# Editing a minibinder against Profilin-2

The target is Profilin-2 from Mesangiospermae.

Target sequence: MSWQTYVDDHLMCDIEGTGQHLTAAAILGLDGTVWAKSDKFPEFKPEEMKGIINEFNEVGTLAPTGLFLGGAKYMVLQGEAGAVIRGKKGAGGICIKKTGQAMVMGIYDEPVAPGQCNMIVERLGDYLVDQNM

Starting binder sequence: MFKELRPNFKNKRAFKRFLRREKKRLKKERKAILKQIDGVERKEAAGATPALKAEYDALMAEVGGVIYGIMDAEILLAQ

The two are predicted to dock like this:
Amino acid sequence: MSWQTYVDDHLMCDIEGTGQHLTAAAILGLDGTVWAKSDKFPEFKPEEMKGIINEFNEVGTLAPTGLFLGGAKYMVLQGEAGAVIRGKKGAGGICIKKTGQAMVMGIYDEPVAPGQCNMIVERLGDYLVDQNM
Amino acid sequence: MFKELRPNFKNKRAFKRFLRREKKRLKKERKAILKQIDGVERKEAAGATPALKAEYDALMAEVGGVIYGIMDAEILLAQ
């Protein structure tokens, strides 16, 4: 088993029997190393990842400028300081859940709702936290 | 993962007993790997190197697989 299996089976899975799926997903180490990603997860610049990591370390640092990933800009929404970052881009968005050792990321577009993405991402992240990860 | 082993067992009760035993073994393995990760992290605080990064990444891959096994066993035990 590998981190890719987590992405494939628990992030890119059918959402609650709806026939819908996240657009992209990934699991990264806290230093920004990609442990696994879906095919459509965007290539990103080191600066974009440093911004995300810094937001987890100091809440509110991305709000003035936005969250960038893969060149896309997301409006930062109220998350959970040090634990969850949520961003919105039109009818789509991103959710990033931090654990003790990892970041779990999901990207969605219509017709997936923000709450569906948040649930999928945060549920896996919460499980990893429960496993002392 | 464990589901593929079901035909090797006489009945559901025997299979669940195996799953509980495996879950316990995997939890011990998880604990041991997490301790090794803590060790690598302490070494990295004193001076990060490419070798320590490689060791950390390998341990993370290993523990990810162990934790997936625990999750698989828990899902089947709940059935």

No laboratory measurements support the structures or binding outcomes described here; all are computed predictions.

1. The first edit is R30N, in the binder's second helix. By the model's reckoning, this variant is a far weaker binder than the starting design. Binder R30 lies against target Q131 and hydrogen-bonds to it, whereas the variant cannot be placed on the target with confidence. Asparagine can also form hydrogen bonds, but it is much shorter and uncharged, so the starting design may depend on arginine's reach or charge. The starting design remains the current lead.

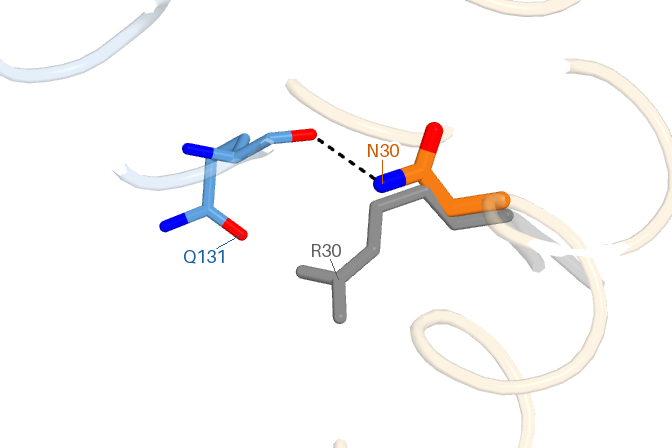
R30N beside target Q131, with the old side chain in gray, the new one in orange and the target in blue. Each close-up shows one of several predicted models, with close polar atoms joined by dashes; the text goes by what most predictions agree on, which may be fewer bonds.

2. Next comes E74F, in the binder's third helix. This variant is expected to show much weaker binding than the current lead. Binder E74 hydrogen-bonds to target Y127, and with phenylalanine no reliable complex emerges. A plausible reason is that the bulky, nonpolar ring cannot replace a carboxylate as a partner for the tyrosine hydroxyl. The edit is dropped.

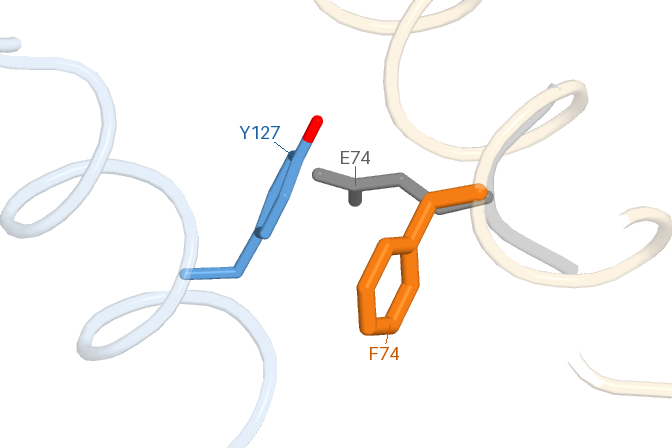
E74F shown with target Y127.

3. Within the binder's third helix, K53N leaves predicted affinity about where it was. Binder K53 forms a salt bridge with target D31 and a hydrogen bond with target T33, while N53 makes no lasting contact. Those interactions apparently add little, perhaps because charged groups must give up favorable contacts with water in order to pair. The current lead keeps K53.

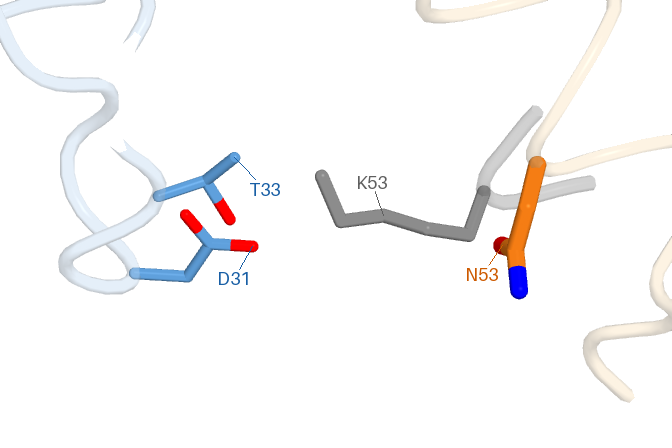
K53N shown with target D31 and T33.

4. This round tries M71Y, also in the third helix. The model rates the variant a far weaker binder than the current lead. Binder M71 nestles among target Y6, H10 and Y127, and its backbone hydrogen-bonds to that same Y127. The variant has no dependable bound structure to inspect. Flexible methionine probably adapts to these surrounding rings in a way that a broad, rigid tyrosine cannot, and it stays in the design.

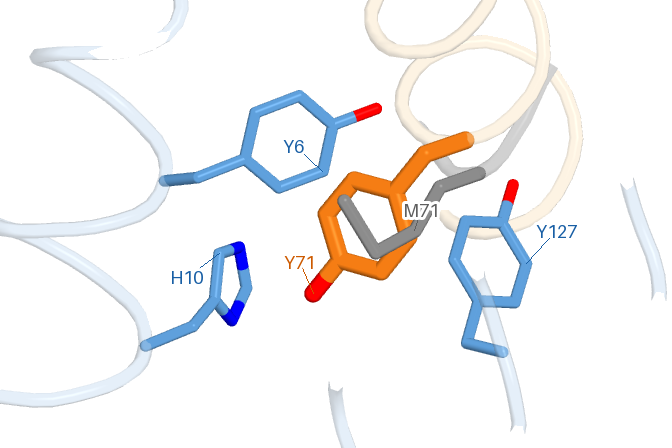
M71Y shown with target Y6, H10 and Y127.

5. G65A adds a methyl group to the binder's third helix. The variant is predicted to bind more strongly than the current lead. Both glycine and alanine only graze target M1, so the contacts do not explain the gain. Alanine favors helices more than glycine does, and it may steady the helix that carries most of the binder's interface residues. G65A is carried forward.

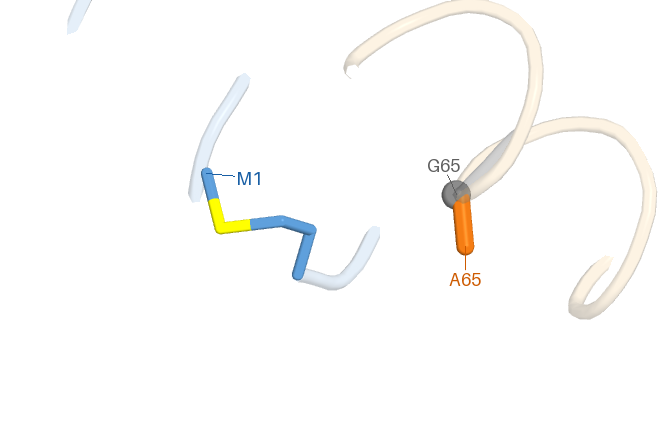
G65A shown with target M1.

6. In the binder's second helix, L34E sharply decreases computed affinity. Binder L34 makes only glancing contact with target Q131, N132 and M133, yet the glutamate variant finds no convincing placement. A negative charge may be unwelcome beside the end of the target chain, or the leucine may support the binder's own fold. Light contact is therefore no guarantee that a position is free to change. L34 is retained.

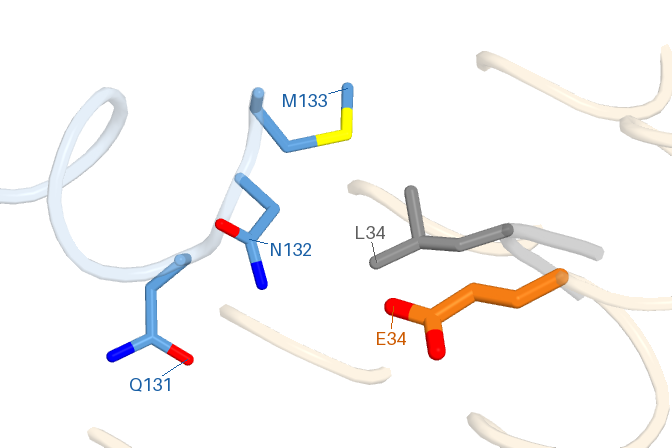
L34E shown with target Q131, N132 and M133.

7. The next edit is I67T, in the third helix. According to the model, this variant is a much weaker binder than the current lead. Binder I67 rests against target Y127, Q131 and M133; with threonine, the bound arrangement becomes uncertain. Both side chains branch close to the backbone, but threonine is smaller and carries a hydroxyl, so it likely offers too little nonpolar surface for this patch. The edit is set aside.

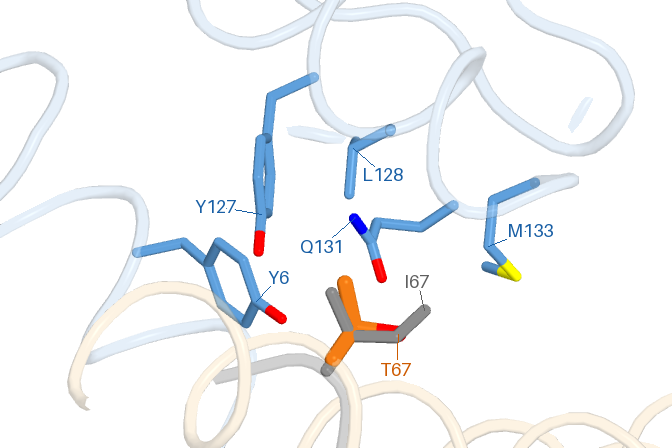
I67T, with the variant laid onto the earlier design's pose, beside target Y6, Y127, L128, Q131 and M133.

8. M60I lies earlier in the same helix. The variant is expected to show far stronger binding than the current lead. Binder M60 touches target W35, Q101 and M133, while its backbone hydrogen-bonds to target W3. Isoleucine keeps that bond and the W35 contact, gives up Q101 and M133, and now presses against W3 as well. A compact hydrophobic side chain seems to suit these tryptophans, and it has less flexibility to lose on binding. M60I joins G65A in the current lead.

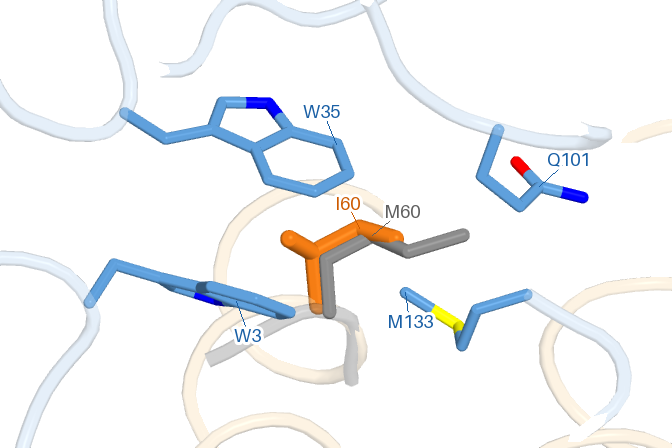
M60I shown with target W3, W35, Q101 and M133.

9. Back at binder position 67, I67M greatly lowers predicted affinity. In the current lead, isoleucine sits against target Q131 and M133, whereas the methionine variant yields no trustworthy complex. Since methionine is also nonpolar, hydrophobicity alone appears insufficient. Taken with the threonine result, this suggests that shape and nonpolar character both matter here. I67 stays.

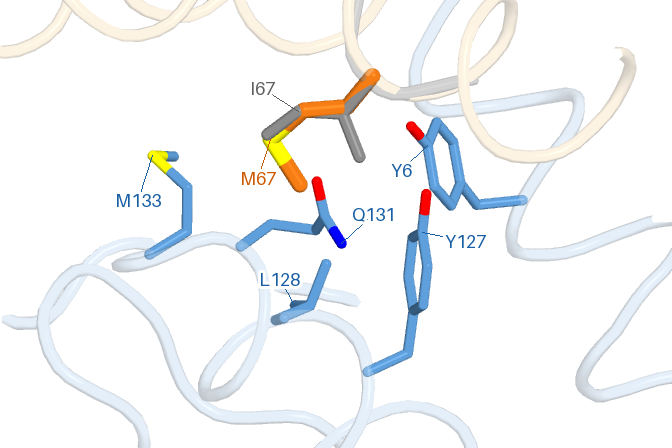
I67M shown with target Y6, Y127, L128, Q131 and M133.

10. M1G removes the side chain of the binder's first residue, which lies in a loop. The model judges the variant a weaker binder than the current lead. Binder M1 leans on the target's own M1, and glycine keeps no persistent contact. Binder I67 picks up a contact with target Y127, but this apparently does not make up for the lost packing between the methionines. The edit is not kept.

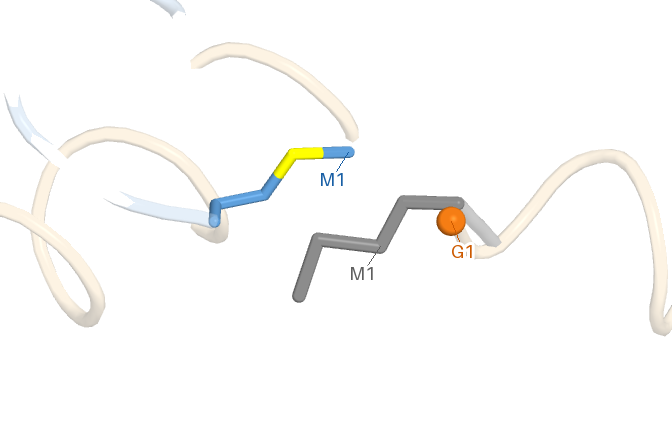
Binder edit M1G shown with target M1.

11. E74Q replaces an acid with its amide in the third helix. The variant is predicted to bind much more weakly than the current lead. Where binder E74 hydrogen-bonds to target Y127, Q74 only brushes it. Glutamine is nearly the same size as glutamate, so the likely difference is the charged carboxylate, a stronger hydrogen-bond acceptor. That reading also fits E74F, and E74 is retained.

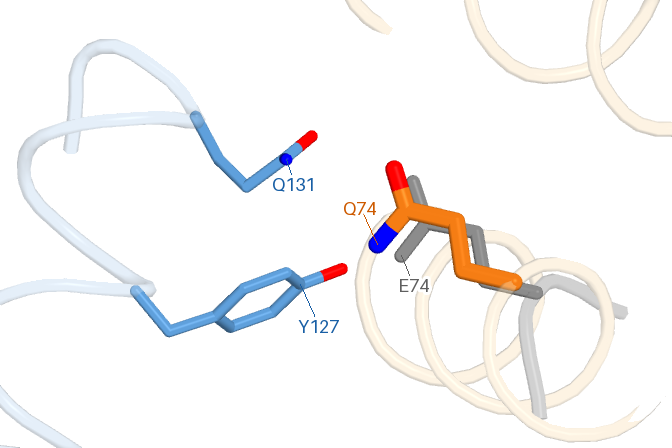
E74Q shown with target Y127 and Q131.

12. The same substitution in the binder's second helix, E41Q, greatly increases computed affinity. Both E41 and Q41 hydrogen-bond to target Q101, so the contacts alone do not account for the difference. A neutral amide can donate as well as accept hydrogen bonds, and it may cost less to withdraw from water. Comparison with the previous round shows how much a substitution depends on its surroundings. The current lead becomes E41Q/M60I/G65A.

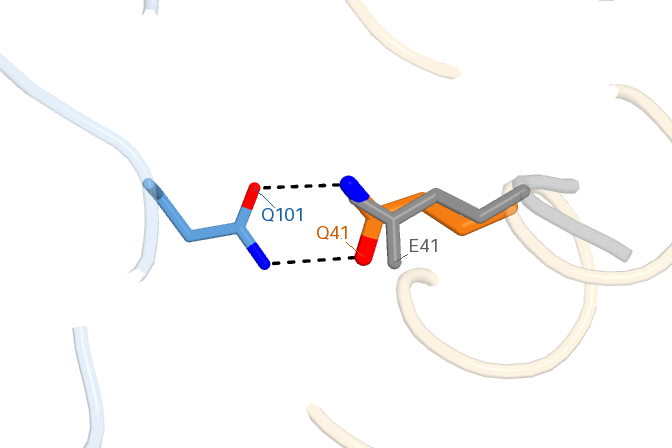
E41Q shown with target Q101.

13. I67F puts an aromatic ring into the third helix. By the model's estimate, the variant is a far weaker binder than the current lead. Phenylalanine keeps isoleucine's contacts with target Q131 and M133 and also reaches target W3, Y6, Y127 and L128. However, the backbones of binder G64 and Y68 lose their hydrogen bonds to target Y6, and binder L34 parts from target N132. The ring may wedge the surfaces apart, gaining contacts at its neighbors' expense. Isoleucine is kept.

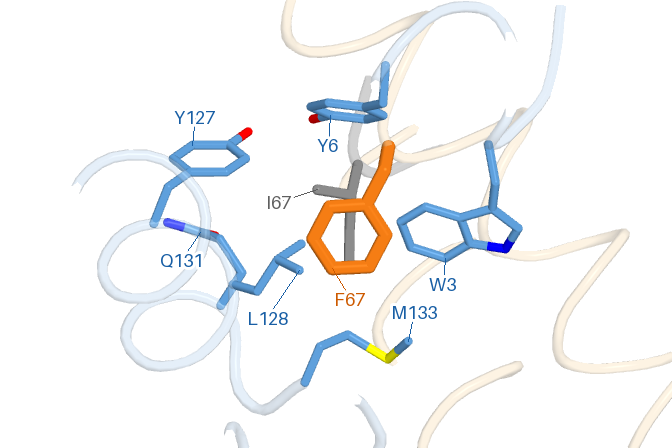
I67F shown with target W3, Y6, Y127, L128, Q131 and M133.

14. R30N returns, now on the E41Q/M60I/G65A background. Its binding is expected to be about on par with the current lead. Arginine's packing and hydrogen bond with target Q131 give way to a hydrogen bond from N30 to that residue's backbone, and binder I67 gains contact with target Y127. This edit was very costly in the first round, so the intervening changes may have made the interface less dependent on arginine. With no clear gain, R30 stays.

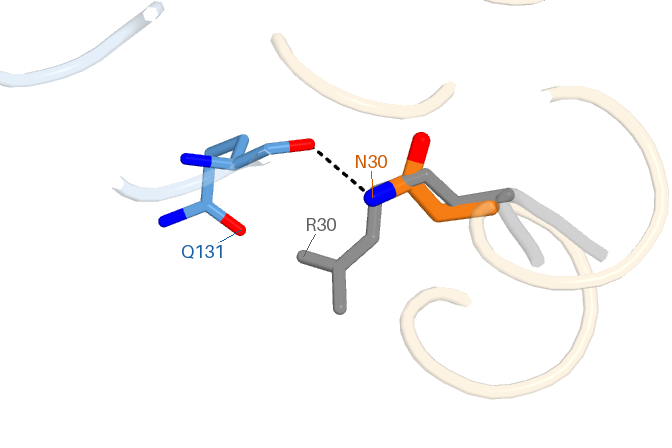
R30N shown with target Q131.

15. In the binder's third helix, G64V decreases modelled affinity. The backbone of binder G64 hydrogen-bonds to target Y6; valine instead lies against target S2, W3 and Y6. Binder I67 gains contacts with target W3 and Y6 and a backbone hydrogen bond to target Y127, but leaves target M133. Binder E74 also loses its hydrogen bond to target Y127. The added bulk probably shifts a helix that glycine allows to sit close, and the edit is dropped.

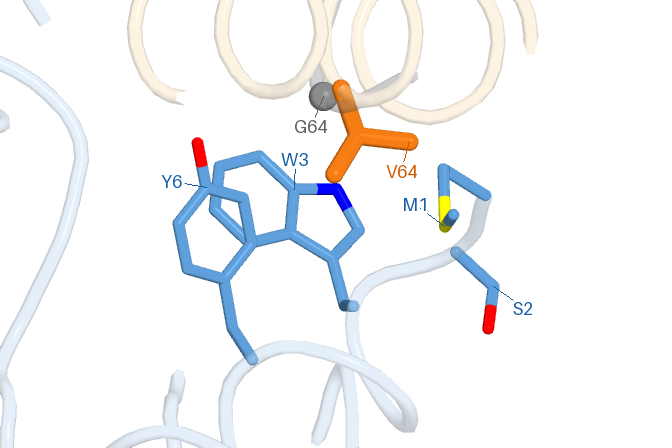
G64V shown with target M1, S2, W3 and Y6.

16. I37L moves a side-chain branch point in the second helix. In the model's view, the variant is about as good a binder as the current lead. Binder I37 scarcely reaches target Q101, while leucine settles against it; elsewhere, binder K53 loses its hydrogen bond to target T33. These changes may offset each other, or both may be minor. The current lead keeps I37.

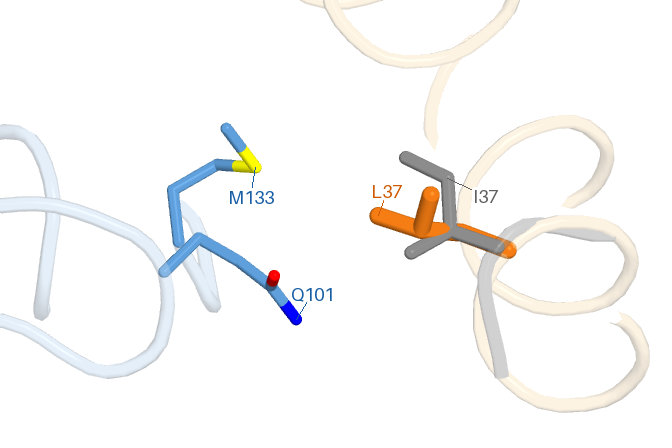
I37L shown with target Q101 and M133.

The best design overall is E41Q/M60I/G65A, which is predicted to bind far more strongly than the starting design and has a confidently modelled interface.

Final binder sequence: MFKELRPNFKNKRAFKRFLRREKKRLKKERKAILKQIDGVQRKEAAGATPALKAEYDALIAEVGAVIYGIMDAEILLAQ

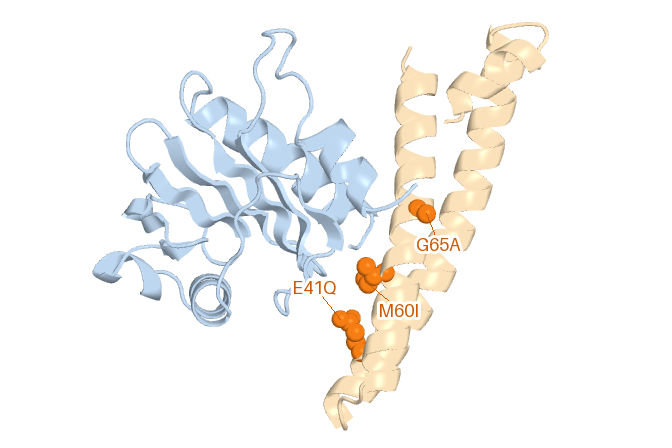
The whole final complex, with the target in pale blue, the binder in pale orange and the side chains that differ from the start as orange spheres.

For this target, the predictions favor a binder helix that fits closely against target W3, Y6, H10, W35, Y127 and M133. Along that helix they prefer isoleucine at position 60 beside the tryptophans, glycine at 64 for close approach, helix-forming alanine at 65, isoleucine at 67 and flexible methionine at 71. Binder Y56, V63 and Y68 also contact the target, with Y68 spanning target M1, T5, Y6, D9 and H10, but alternatives there are untested.

Around this core, the predictions favor a carboxylate at binder position 74 for target Y127, a neutral amide at 41 for target Q101, leucine at 34 beside target N132 and M133, and methionine at the binder's first position. Binder positions 53 and 37 tolerate the replacements tried, as does 30 once the other edits are in place. The changes to avoid are added bulk at binder positions 64, 67 and 71, even a modest departure from isoleucine at 67, a negative charge at 34, loss of the carboxylate at 74 and removal of the first side chain.